Substitutions in a minibinder against an Aspergillus protein

The target was the Up-regulated in Daf-2 domain-containing protein from Aspergillus.

Target sequence: MLIFLGKLNYPPYATNELFAVIFSNNMQQGEKVAVILQWTRDGAGQPKANSFAQGSVDKAVITSTGEKEIEFFYGDRETTYYWYKGTQSGSNLTLSMFNNKGEEVVKKIELLATYY

Starting binder sequence: SKELIKKLKKLIKKFAKIMLELKEAREKGESKEVLIDLLNEAAKVILSYMKLFQKLRAEGDKKVKKYRKELVKVVEELMEIYDELQ

The predicted pose of the binder on its target:
Amino acid sequence: MLIFLGKLNYPPYATNELFAVIFSNNMQQGEKVAVILQWTRDGAGQPKANSFAQGSVDKAVITSTGEKEIEFFYGDRETTYYWYKGTQSGSNLTLSMFNNKGEEVVKKIELLATYY
Amino acid sequence: SKELIKKLKKLIKKFAKIMLELKEAREKGESKEVLIDLLNEAAKVILSYMKLFQKLRAEGDKKVKKYRKELVKVVEELMEIYDELQ
Repeated sequence: MLIFLGKLNYPPYATNELFAVIFSNNMQQGEKVAVILQWTRDGAGQPKANSFAQGSVDKAVITSTGEKEIEFFYGDRETTYYWYKGTQSGSNLTLSMFNNKGEEVVKKIELLATYY
Repeated sequence: SKELIKKLKKLIKKFAKIMLELKEAREKGESKEVLIDLLNEAAKVILSYMKLFQKLRAEGDKKVKKYRKELVKVVEELMEIYDELQ
């Protein structure tokens, strides 16, 4: 299990809120992913946001530089509003967040591993 | 520091209490909304634990391995309960 913690800044919905990403194994394609997120705003037709949801790893590839490229989502793919693409290097995970229209709505979410 | 460890222990107890409340509510046939609210409360406790755990690790505390094992255990329990509610 790999556990990453950082902050999401996606105003007005999340203003520097804690953001955790949990991989059930070693970030392999098809493995389970859990996300913990606190939404700041709930008045824009999003009442209390789920602080916990699960999805899966869509892509995991080791690059020629030894970094891991990863893509994952959380929730139901047919109703999923967000998905993530990024790179893992050692203890660092850097992500971009995309909406269901494929637009990059948050860039450079930085997370640190909580293992050791 | 002893203060961080005291806080981590309190968060584990709080998590266990919320998970017991969730299991009891499920047995009583409470609504899925009630069960999800309890699951989200437990998830918030885990976020607080992770934040304090990173501070404990940064201090180089020799008990880091113990409290990492506790973190993994509570995350696994939360993920299992979430799957059961689906």

Nothing was measured in a laboratory: the structures were computed, and every outcome was judged from the predicted interface.

The first step put leucine in place of the binder's Asn40, a helix 2 residue that lay against target Asn50 and hydrogen-bonded to the backbone of target Phe52. The variant was predicted to bind more weakly than the starting design, which remained the reference, meaning the best design so far. Leucine touched target Asn50 and Ser51, but its side chain cannot form hydrogen bonds, which probably explained the loss.

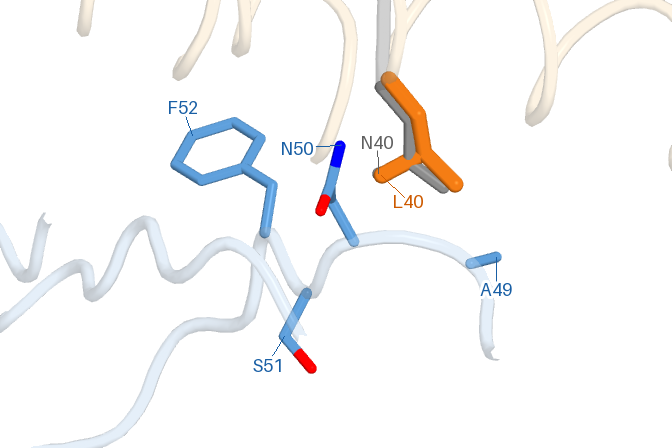
Leucine (orange) in place of binder Asn40 (gray), with target Ala49, Asn50, Ser51 and Phe52 in blue. The close-ups each come from a single predicted structure, whose polar contacts are dashed; a bond that most other predictions lack is treated as absent in the text.

Next came valine in place of Arg57, which reached from binder helix 2 to hydrogen-bond with the target backbone at Ala113 and Tyr115. This design was predicted to bind far more tightly and became the reference, so Val57 was carried forward. Valine only grazed target Tyr115, and the contacts did not explain the gain. Perhaps confining a long, charged side chain had cost more than its hydrogen bonds returned.

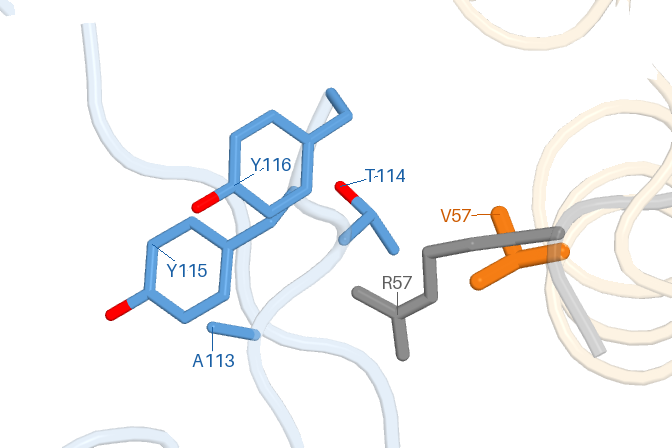
Valine in place of binder Arg57, beside target Ala113 through Tyr116.

The third step combined glutamine in place of Asn40, phenylalanine in place of binder Gln54 on helix 2, and serine in place of Arg68 on helix 3. On the target, the old residues had contacted the Phe52 backbone, Leu5, and the Tyr115 and Tyr116 pair, respectively. Predicted binding was much weaker. The binder could not be placed reliably, and no single substitution could be blamed.

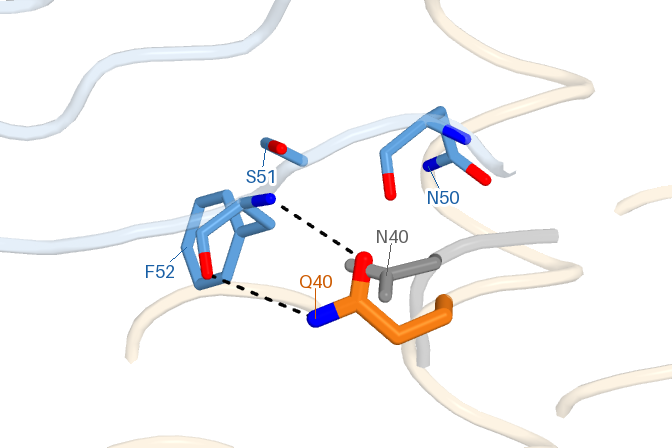
Glutamine in place of binder Asn40, near target Asn50, Ser51 and Phe52.

Isoleucine was then tried in place of Leu39, a helix 2 residue resting on target Phe52. The variant was predicted to bind about as tightly as the reference and was not kept. Isoleucine met the same ring, suggesting that either aliphatic shape served.

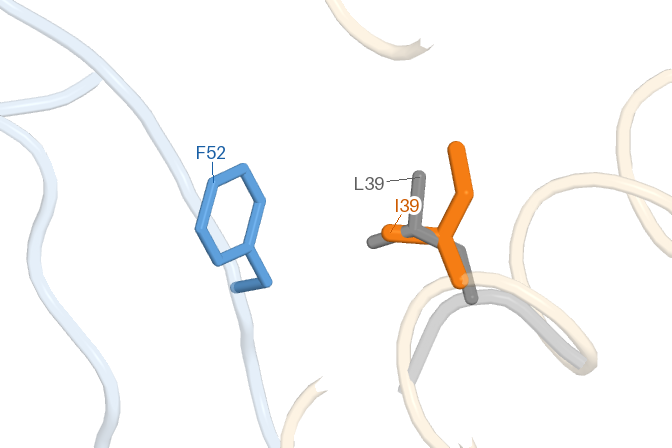
Isoleucine in place of binder Leu39, next to target Phe52.

Three substitutions on helix 2 followed: valine in place of Ala43, arginine in place of Lys44 and tyrosine in place of Leu47. Ala43 had sat against target Ile36 and Phe52, Lys44 had brushed target Gln38, and Leu47 had covered target Leu18 and Ile36. The combination was predicted to bind more weakly. Tyrosine made hydrogen bonds to target Glu17 and the Leu18 backbone, and arginine reached target Asn50. However, binder positions 43, 46 and 47 all lost target Ile36, and Asn40 lost its backbone bond, so the added bulk may have unseated the helix.

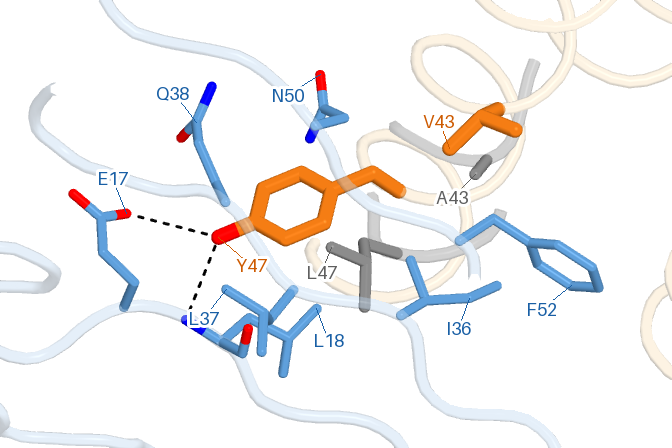
Tyrosine in place of binder Leu47 and valine in place of Ala43, with target residues including Glu17, Leu18, Ile36 and Phe52.

The sixth step put isoleucine in place of Asn40, phenylalanine in place of Leu47 and, on helix 3, aspartate in place of Glu76. Their target partners had been the Phe52 backbone, Leu18 with Ile36, and Met1, respectively. This binder was expected to bind far more weakly than the reference. No dependable arrangement of the complex emerged, leaving the cause unresolved.

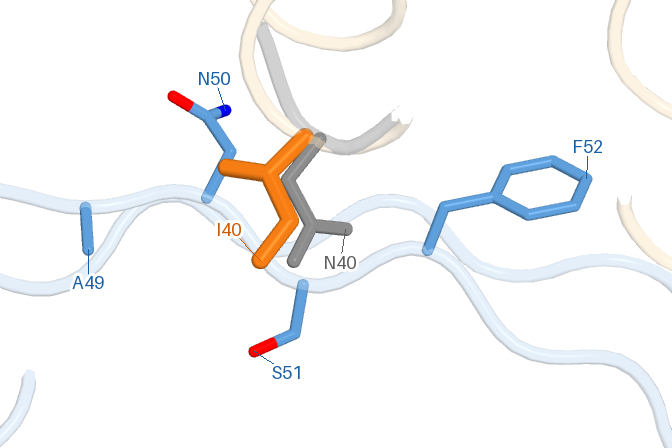
Isoleucine in place of binder Asn40, superimposed on the earlier design's pose beside target Ala49 through Phe52.

Alanine in place of Lys51 on helix 2 was then combined with alanine in place of Leu71 and phenylalanine in place of Tyr82, both on helix 3. Lys51 had touched target Leu18, Leu71 had met target Ile3, and Tyr82 had lain along target Phe52, Ala53 and Gln54. Modelled binding weakened sharply. The binder's position was too uncertain for reading contacts, although trimming two long side chains plausibly removed useful packing.

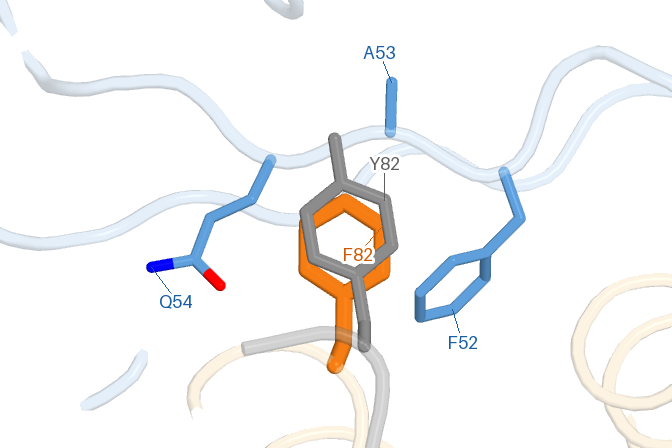
Phenylalanine in place of binder Tyr82, alongside target Phe52, Ala53 and Gln54.

The eighth step introduced lysine in place of binder Gln54, which leaned on target Leu5. The result was predicted to bind much more weakly. Lysine left Leu5 and only skimmed target Leu112, and its charge was probably ill suited to these nonpolar neighbors.

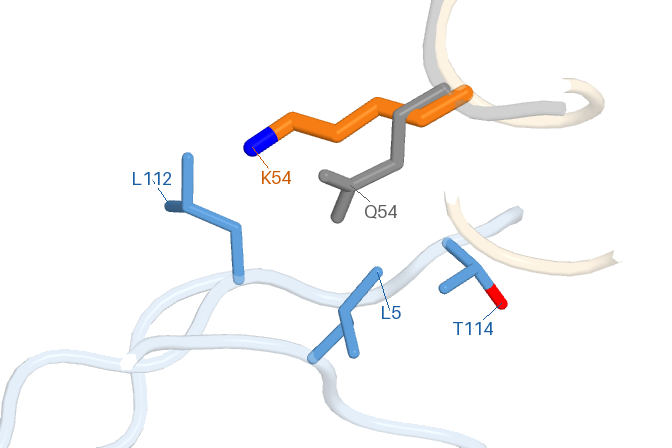
Lysine in place of binder Gln54, with target Leu5, Leu112 and Thr114.

Tyrosine then went in place of Lys65, a helix 3 residue with no persistent contact to the target. The prediction was for far weaker binding. Tyrosine made no lasting contact either, so the interface offered no explanation.

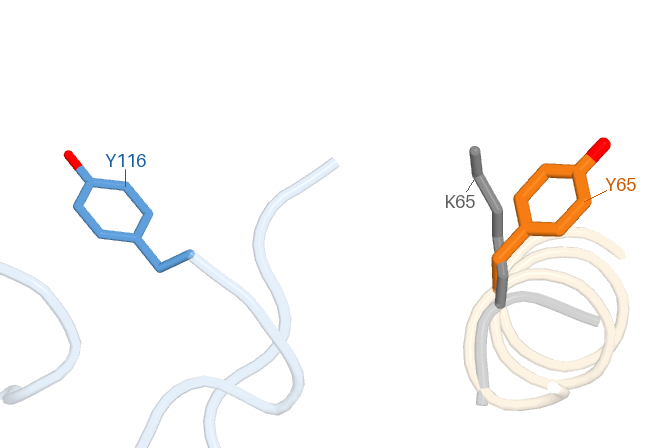
Tyrosine in place of binder Lys65, shown with target Tyr116.

The tenth step put tryptophan in place of Asn40, the binder's link to the backbone of target Phe52. This variant was predicted to bind far more weakly. The indole spread over target Asn50, Ser51 and Phe52, but the hydrogen bond disappeared and binder Ala43 lost touch with Phe52. As with leucine, more nonpolar surface apparently could not replace a well-placed amide.

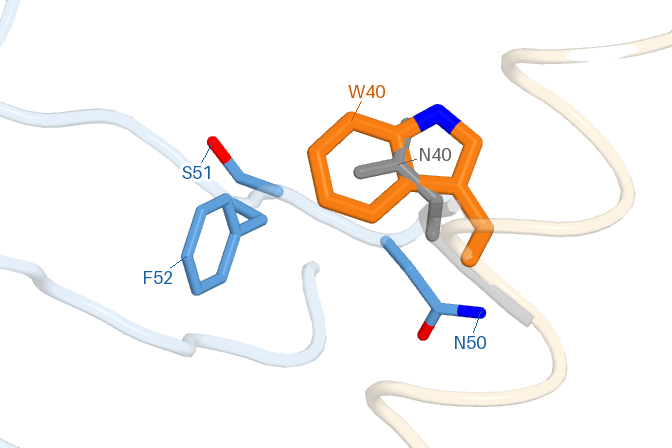
Tryptophan in place of binder Asn40, beside target Asn50, Ser51 and Phe52.

Glutamate was next placed on helix 2 in place of Phe53, whose ring rested on target Thr114. The design was expected to bind more weakly than the reference. Glutamate hydrogen-bonded to target Tyr116 but gave up Thr114, while binder Met50 lost target Ile22. The polar gain seemingly did not cover the lost packing.

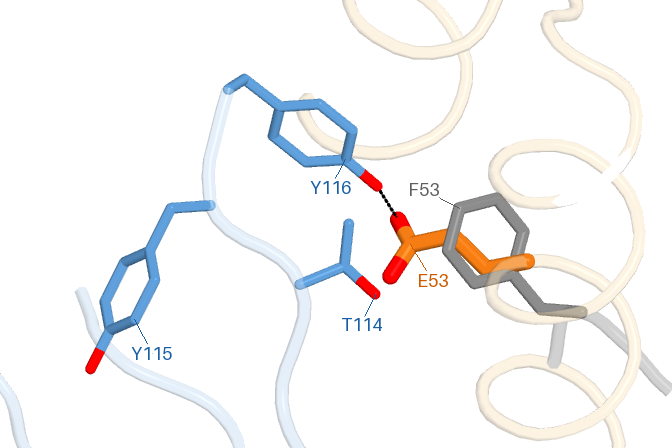
Glutamate in place of binder Phe53, near target Thr114, Tyr115 and Tyr116.

At that same contact with target Thr114, the twelfth step tried tyrosine in place of Phe53. Computed binding was much weaker. The ring kept Thr114 and a hydrogen bond formed to the target Tyr116 backbone, yet binder Ala43 parted from target Ile36. Both polar replacements thus engaged Tyr116 while losing contacts further along helix 2, suggesting that they shifted its seating.

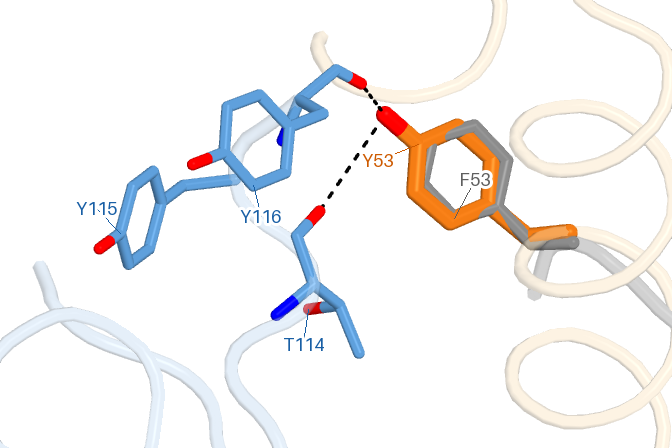
Tyrosine in place of binder Phe53, near target Thr114, Tyr115 and Tyr116.

On helix 3, leucine went in place of Met79, which touched target Lys32, Ala34 and Gln54 and hydrogen-bonded to that glutamine through its own backbone. The variant was predicted to bind far more weakly. Leucine contacted only target Phe52, and several hydrophobic contacts from helix 2 vanished. The shorter, branched side chain probably lacked methionine's reach.

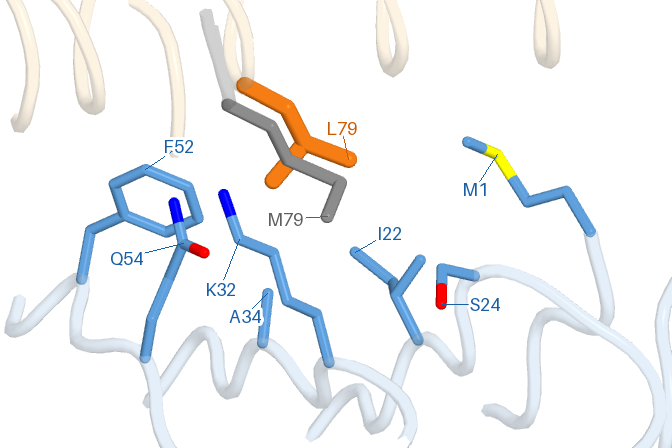
Leucine in place of binder Met79, among target residues including Lys32, Ala34, Phe52 and Gln54.

Glutamine in place of Met79 altered the same contacts with target Lys32, Ala34 and Gln54. Predicted binding again fell steeply. Glutamine lay against target Phe52 and Gln54 but missed Lys32 and Ala34, and the backbone hydrogen bond was gone. Together, the two variants suggested that this site needed both length and nonpolar character.

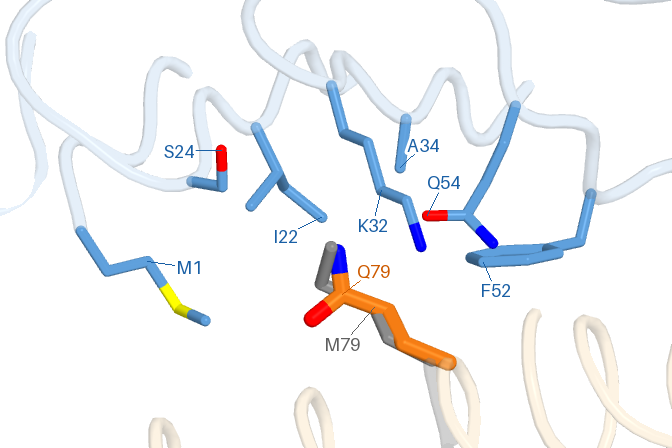
Glutamine in place of binder Met79, among target residues including Lys32, Ala34, Phe52 and Gln54.

The fifteenth step put alanine in place of Tyr82, removing the helix 3 ring that spanned target Phe52, Ala53 and Gln54. This design was predicted to bind more weakly. Alanine retained only Phe52, presumably because a methyl group covered too little of that strand.

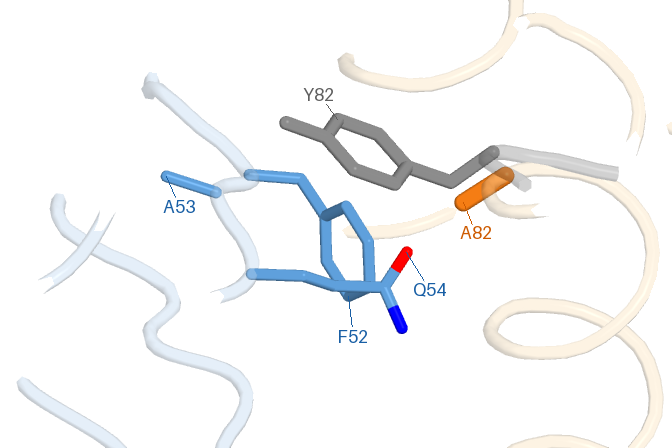
Alanine in place of binder Tyr82, alongside target Phe52, Ala53 and Gln54.

One helical turn away, threonine was tried in place of Leu78, another neighbor of target Phe52. Weaker binding was predicted. Threonine still touched the ring, but binder Leu39 no longer did, and a small polar residue likely made a poorer partner for the aromatic surface.

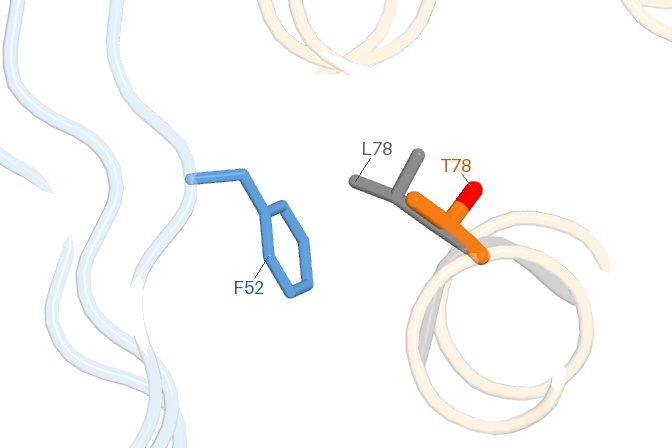
Threonine in place of binder Leu78, next to target Phe52.

The next step combined leucine in place of Ala25 on helix 1 with phenylalanine in place of Arg68 and glutamate in place of Asp83 on helix 3. Ala25 had no regular target partner, Arg68 lay against target Tyr115 and Tyr116, and Asp83 formed a salt bridge with target Lys32. The variant was predicted to bind more tightly and became the reference. Phe68 rested on Tyr115, Glu83 preserved the salt bridge, and Leu25 stayed out of the interface. Aromatic packing or the acid's longer reach may have helped, but none of the three was tested alone.

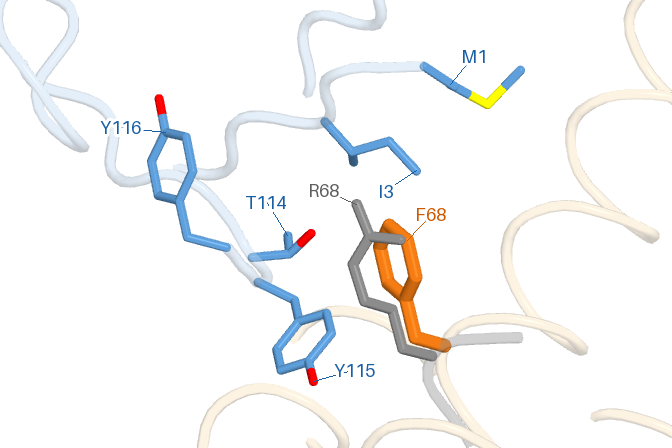
Phenylalanine in place of binder Arg68, with target Met1, Ile3 and Thr114 through Tyr116.

That design, carrying Leu25, Val57, Phe68 and Glu83, was the best overall. Its interface was modelled with confidence, and it was predicted to bind far more tightly than the starting binder.

Final binder sequence: SKELIKKLKKLIKKFAKIMLELKELREKGESKEVLIDLLNEAAKVILSYMKLFQKLVAEGDKKVKKYFKELVKVVEELMEIYEELQ

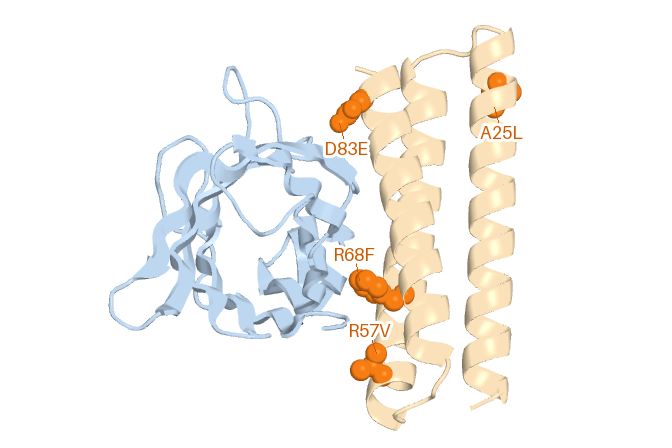
The whole final complex, with the target pale blue, the binder pale orange and the side chains that differ from the start as orange spheres.

Overall, the predictions favored two helices fitted closely onto the target's largely hydrophobic strands. Binder Ala43, Ile46 and Leu47 covered target Ile36, while binder Met50, Leu71 and Val75 covered the patch around target Ile3 and Ile22. Single substitutions supported asparagine at binder position 40 for its bond to the target backbone, phenylalanine at 53, neutral glutamine over lysine at 54, leucine at 78, flexible, nonpolar methionine at 79 and a broad aromatic side chain at 82. Position 39 accepted leucine or isoleucine. Valine in place of Arg57 was the one gain traced to a single substitution, whereas phenylalanine at 68 and glutamate at 83, facing target Tyr115 and Lys32, were favored only as a group with Leu25.

The predictions disfavored hydrophobic replacements at binder position 40, enlarging 43, 44 and 47 together, polar groups at 53, smaller side chains at 78 and 82, leucine or glutamine at 79 and, for unclear reasons, tyrosine at 65. New hydrogen bonds generally did not improve predicted binding when existing hydrophobic packing was lost along the way.